# A minibinder interface on Vibrio ribonuclease H

The starting design is a 77-residue minibinder that sets its second and third helices against ribonuclease H from Vibrio. All structures and binding effects described here are computed predictions, not laboratory measurements.

Target sequence: MTQARCSIYIGVSVYKDQGAIGIAVYDDTQTLSGSHRLLIDRPTDSAELELIACIEGLRYAIDGDVIYSSSDFCVRGYNEWLDDWKRRGWRKSDKKPVAYRQLWQLVDEERSKKFVDVRKLRSSPELDLAYRLAKEELEEEAH

Starting binder sequence: LEELERKYAEEGTLEGFKKLVIYALDVVPENGTREQFEELRVLARKLKEEAKTEKEYREAIREIAAFVRKVLEEAAQ

A model of the two together, with the target as the first chain:
Amino acid sequence: MTQARCSIYIGVSVYKDQGAIGIAVYDDTQTLSGSHRLLIDRPTDSAELELIACIEGLRYAIDGDVIYSSSDFCVRGYNEWLDDWKRRGWRKSDKKPVAYRQLWQLVDEERSKKFVDVRKLRSSPELDLAYRLAKEELEEEAH
Amino acid sequence: LEELERKYAEEGTLEGFKKLVIYALDVVPENGTREQFEELRVLARKLKEEAKTEKEYREAIREIAAFVRKVLEEAAQ
């Protein structure tokens, strides 16, 4: 059975010592076809959460899907920095280790398995839903 | 298309091949049929699994470009 090309929107939420991610999936008619949310029940930050959300989005995605993120860190890392980091042995131009190196290695592992693009999107109703899913997960499941 | 094919064929790398495929997966839904999009998915997966050498990646890039060109030519009719 053929599967529709989907647009996958990722969002995050952080409060105190916890975080969550939200993922909203729209099919090729722009109809919501799936959603996911996950509690990250440990101290974290937005950058870490954006990478975790990207990884979960990549694991969900199939060839031809697009992931949308508002995170410059996530999008630019995926499209501009990751290949260069691999060539340099995972060190930045100043020779310091790449921040969140292990998560970036997971991103690389997942993206290598399939043909998925990650694009910057500053705001949209679909992206707002992904952020709302993350916030609701925190409010419902966090202590 | 011709500019991207030339650029990536000179590289002959998995990275270049993937970038062309992602371009193709963006173009074919706008210009072709759902069946053609599925054909592209199957072709791209096959080529990714088979190619190992620079020469094989260049051939794979040419195959993807040819597929897209055919879709665009048919759409222009």

Binder F17, V21, I22, L25 and A44 gather around F115, a loop residue of the target. Nearby, binder D26 forms salt bridges with target R5 and R119, while the third helix runs along the target's N-terminus and its I62–D65 loop. Each variant is made from, and compared with, the parent sequence, meaning the best design up to that point.

## The F115 pocket and its surroundings

I22R replaces a binder isoleucine that rests against target F115 and D117. The modelled interaction gets much weaker. The arginine forms a salt bridge with D117 but gives up F115, and binder D26 now lies near the like-charged D117. The ion pair probably cannot repay the lost nonpolar contact.

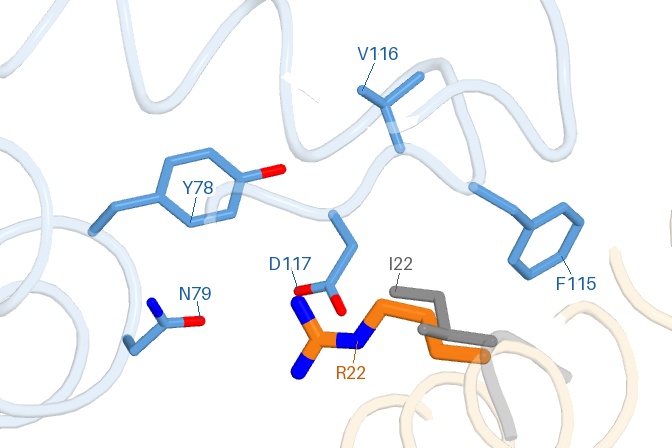
I22R beside target F115, V116 and D117, with the old side chain gray, the new one orange and target residues blue. Each close-up shows one of several predicted models, with close polar atoms joined by dashes; some don't hold up in repeat predictions, and the text doesn't count them.

V21E+F37Y+R41H changes binder residues that touch target F115, touch R5, and hydrogen-bond to the Q3 and D63 backbone, respectively. This variant scores far below the parent. The model cannot place it reliably, so its contacts are unknown. A carboxylate beside F115 and the loss of arginine's reach are both plausible causes.

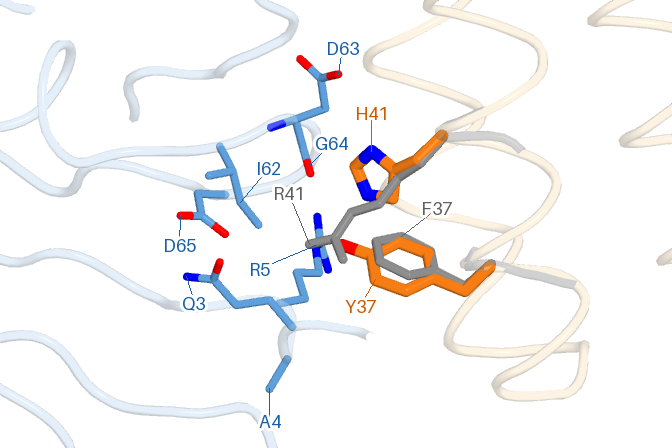
R41H and F37Y near target Q3, R5 and D63, with the variant overlaid on the earlier design's pose.

I22V shortens the binder side chain lying against target F115 and D117. It is expected to be a weaker binder. Valine keeps both partners, so the contacts do not explain the loss, although one less carbon may leave a looser fit.

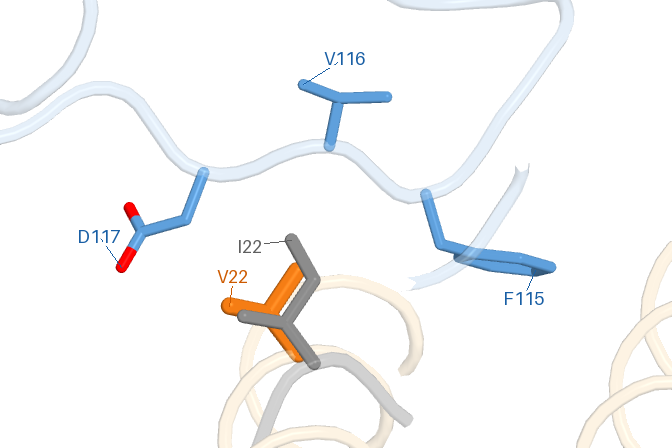
I22V beside target F115, V116 and D117.

L25F puts an aromatic ring where the binder's leucine meets target G64 and F115. The substitution is predicted to stabilize the complex. Phenylalanine retains those contacts, adds target D63 and makes a backbone hydrogen bond to R5, while binder I22 gains target V116. The broad ring likely fills the space over glycine, which has no side chain. L25F is carried forward into the parent sequence.

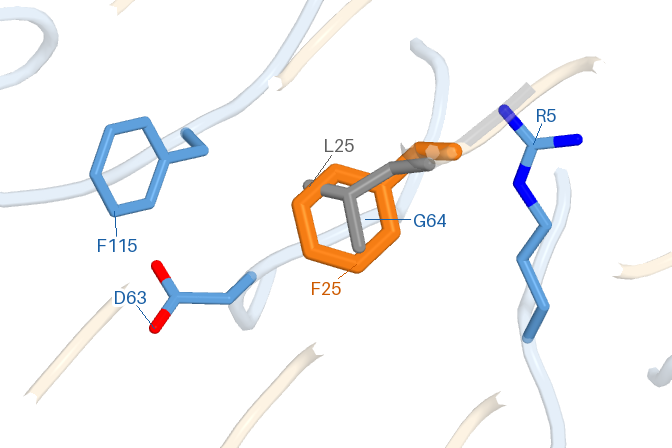
L25F with target R5, D63, G64 and F115.

F17M+R41Q+A44G alters binder F17 and A44, both against target F115, together with R41. In the current parent, that arginine bonds to the target's Q3 and D63 backbone, touches I62 and pairs with D65. The variant scores below the parent. M17 has no persistent contact and G44 hardly any, while Q41 keeps the backbone bonds without the salt bridge. Binder R45 and K48 also exchange their polar contacts for a single pairing of K48 with target D63, so the cause could lie in several places.

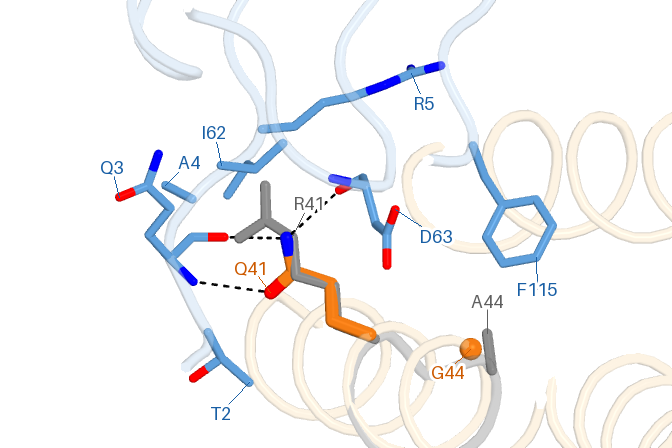
R41Q and A44G near target Q3, D63 and F115.

## The D83 edge and the nonpolar center

E15L removes a binder carboxylate that sits close to the like-charged target D83. Predicted binding is essentially unchanged. Leucine only grazes D83, suggesting that the repulsion costs little at this edge and that a nonpolar side chain finds little to hold. The parent keeps E15.

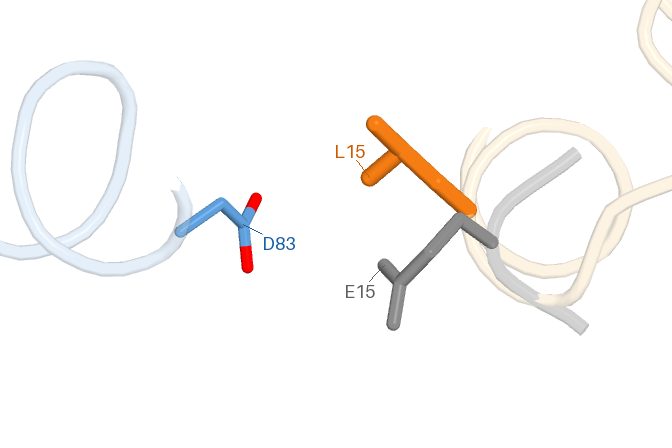
E15L next to target D83.

A44G, now on its own, removes the binder methyl group that contacts target F115. The variant scores about level with the parent and is not adopted. Glycine scarcely reaches F115, and binder I22 loses target V116. Both contacts seem dispensable, which points toward F17M or R41Q as the source of the earlier triple variant's loss.

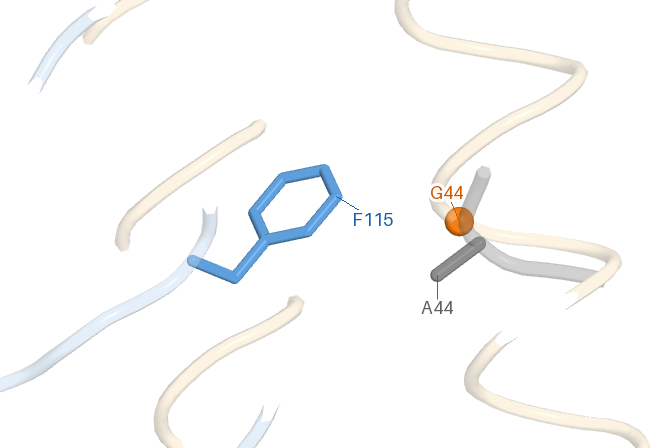
A44G next to target F115.

I22W+F25W+A44M enlarges three binder residues around target F115, with I22 also touching V116 and D117, and F25 touching R5, D63 and G64. The combination is predicted to destabilize the complex severely. No dependable binding arrangement emerges. Overcrowding is a reasonable inference, though it cannot be assigned to one substitution.

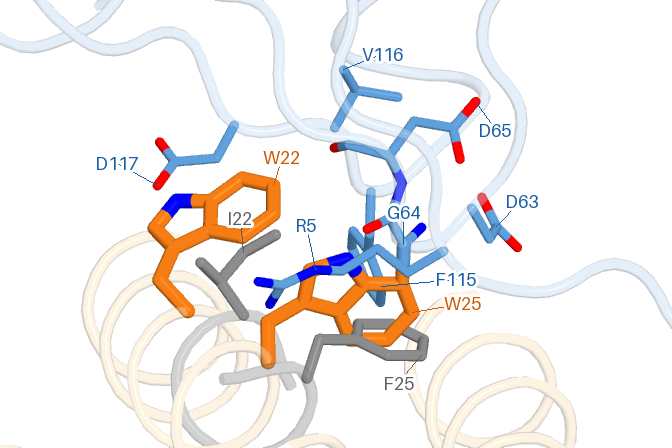
F25W and I22W with target G64, F115, V116 and D117.

## The third helix and the target's N-terminus

K18A+R34H+R41W replaces three basic binder residues. K18 touches target F115 and bonds to the R111 backbone, R34 pairs with D28, and R41 bonds to Q3, D63 and D65. A much weaker binder is expected. A18 retains only F115, H34 just brushes T2, and W41 lies against Q3, D63 and G64 without arginine's bonds. A new salt bridge from binder E15 to target K86 apparently cannot offset so much lost polar contact.

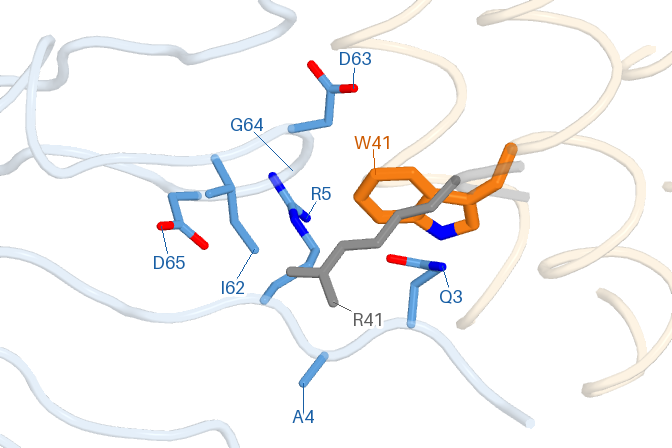
R41W among target Q3, D63, G64 and D65.

R34F+E38D+K48E changes the binder's partners for target D28, T2 and the S112 backbone, respectively; K48 also touches F115. The modelled interaction gets weaker. F34 trades the salt bridge for contact with T2, D38 nearly loses T2, and E48 keeps F115 but not the hydrogen bond. Removing positive charge near acidic target residues may contribute, but the effects are not separated.

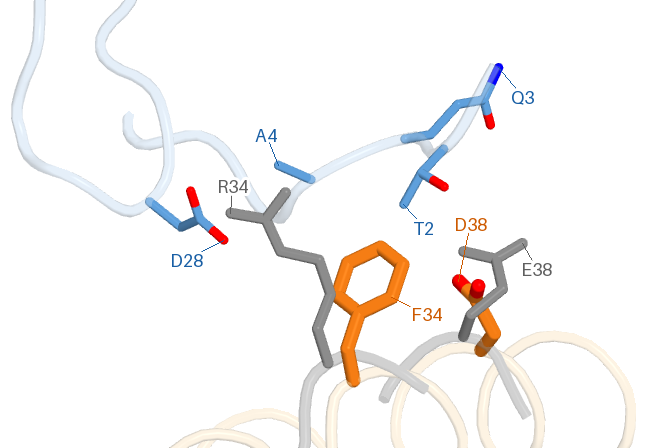
R34F and E38D near target T2, A4 and D28.

R41Y changes only the binder arginine that bonds to the target's Q3 and D63 backbone, touches I62 and pairs with D65. It scores far below the parent. Tyrosine keeps the D63 hydrogen bond but loses the Q3 bond and the salt bridge. Binder F25, R34 and F37 also lose target D63, D28 and R5, respectively. Arginine's charge and multiple hydrogen-bond donors probably anchor this region, consistent with the predicted losses in the other variants that replace it.

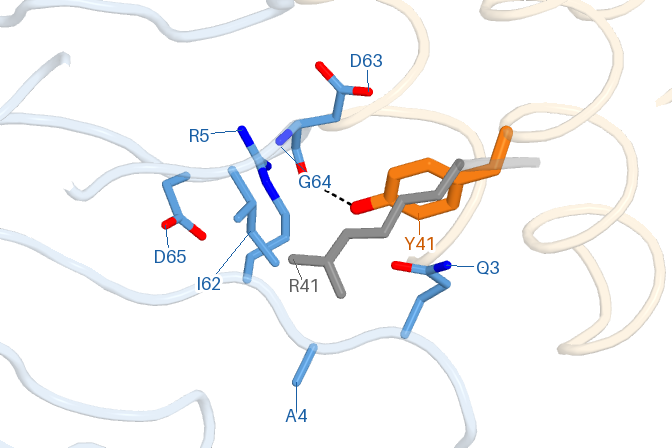
R41Y among target Q3, I62, D63 and D65.

## Around target G64, R5 and D63

E15Q+V21I+F25Y makes conservative changes to the binder beside target D83, against F115 and over the D63–G64 loop, respectively. The modelled interaction weakens sharply. Q15 has little contact with D83, while I21 and Y25 keep their predecessors' partners, so the contacts offer no clear explanation. Given the neutral E15L result, the added bulk at 21 or the hydroxyl at 25 is the likelier cause.

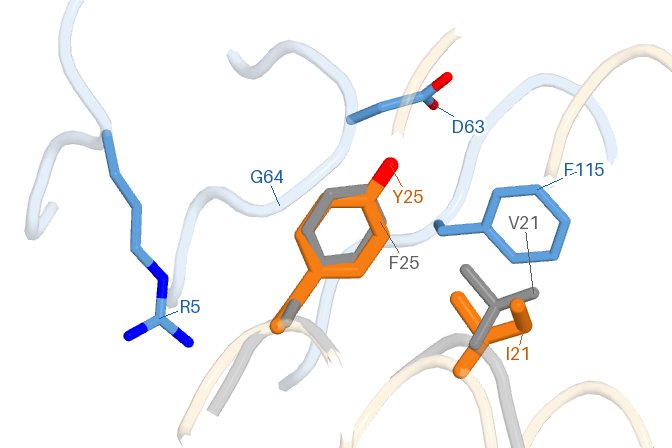
F25Y and V21I with target R5, D63, G64 and F115.

F37R replaces the binder ring lying against target R5. This is predicted to destabilize the complex greatly. The new arginine leaves R5 and only skims Q3, binder R41 loses its Q3 hydrogen bond and I62 contact, and I22 loses V116. A ring can lie flat along an arginine side chain, whereas a second positive charge is likely to be repelled and may unsettle neighboring R41.

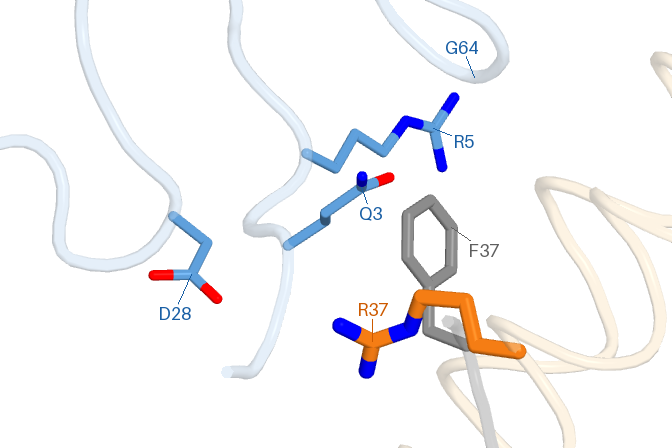
F37R near target Q3, R5, D28 and G64.

D26E lengthens the binder carboxylate that bridges target R5 and R119. The variant is expected to bind more weakly. Glutamate keeps R119, loses R5 and approaches the negatively charged target D117. The shorter aspartate appears to hold the charge where both arginines can reach it.

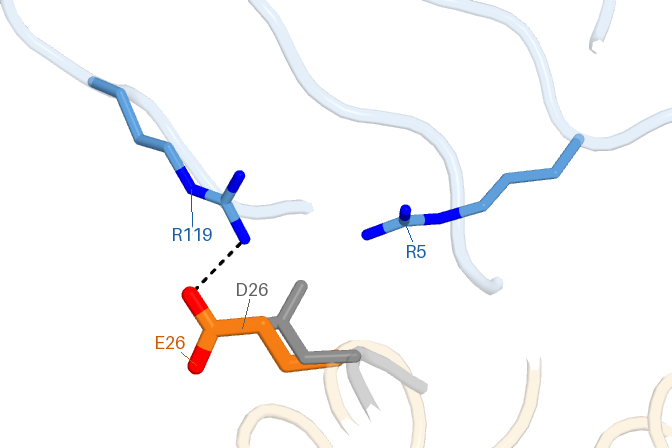
D26E with target R5 and R119.

R45K swaps one positive side chain for another where the binder pairs with target D63 and bonds to the K113 backbone. The score hardly moves, and the parent retains R45. Lysine loses both bonds and only lightly contacts D63 and F115. These bonds therefore seem to add little, perhaps because water competes for them.

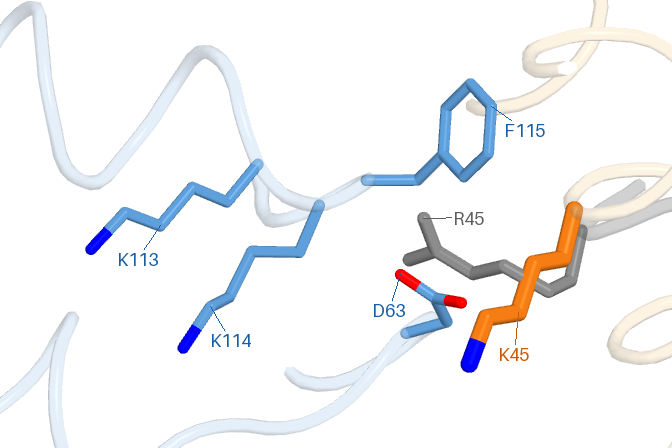
R45K near target D63, K113 and F115.

F17L+F37W+E38D changes binder residues resting on target F115, R5 and T2, respectively. It scores below the parent. W37 keeps R5 and adds G64 and a hydrogen bond to the Q3 backbone, and D38 hydrogen-bonds to T2, but L17 makes no lasting contact. Losing the ring beside F115 may outweigh these gains, as it may also have mattered with F17M, although neither is tested alone.

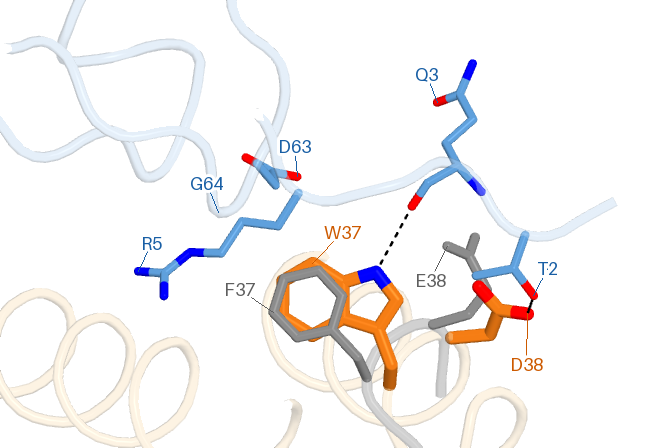
F37W and E38D with target T2, Q3, R5 and G64.

K18S+P29E+F37Y replaces the binder lysine that touches target F115 and the R111 backbone, a proline at the fringe of R5, and the ring against R5. The modelled interaction gets stronger, and all three substitutions are carried forward. S18 keeps F115 without the R111 bond, and E29 settles against R5 despite the nearby like charge of target D28. Y37 retains R5 and hydrogen-bonds to the G64 backbone. Binder R34 and K48 gain target A4 and K113, while F25 loses F115. Better engagement around R5 and G64 is a plausible reason, but no single substitution can be credited.

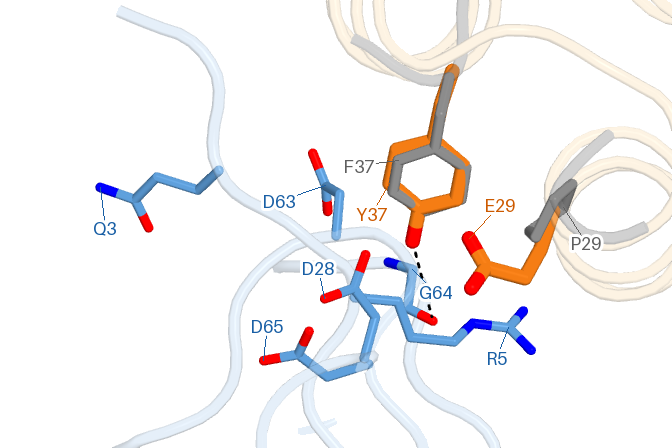
F37Y and P29E with target R5, D28 and G64.

## The complete interface

The best design overall is K18S+L25F+P29E+F37Y. It scores above the starting design, and its interface is predicted with confidence.

Final binder sequence: LEELERKYAEEGTLEGFSKLVIYAFDVVEENGTREQYEELRVLARKLKEEAKTEKEYREAIREIAAFVRKVLEEAAQ

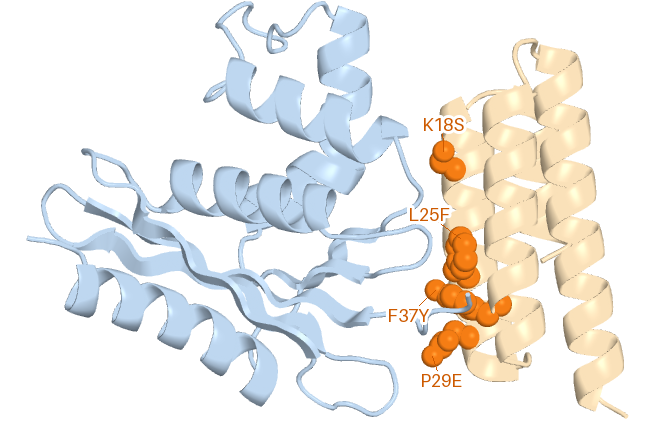
The final complex, with the target pale blue, the binder pale orange and side chains that differ from the start as orange spheres.

## What the target favors

The predictions favor a closely fitted nonpolar surface around target F115, formed by binder F17, V21 and I22. Isoleucine at 22 is preferred to valine or arginine, while support for F17 and V21 comes only from combined substitutions. Beside them, phenylalanine at binder position 25 covers target D63 and G64 better than leucine does.

The favored polar anchors are binder R41, which engages the target's Q3 and D63 backbone and the D65 side chain, and binder D26, which reaches both target R5 and R119. Binder position 37 suits an aromatic ring against target R5, with tyrosine appearing in the best design alongside S18 and E29. Binder positions 15, 44 and 45 tolerate the single substitutions tried there.

The predictions argue against charge within the F115 pocket, enlarging several of its residues at once, a positive side chain at binder position 37, a longer acid at 26, and replacing R41. An added salt bridge or hydrogen bond does not by itself ensure stronger predicted binding, particularly when it comes at the cost of nonpolar contact with target F115.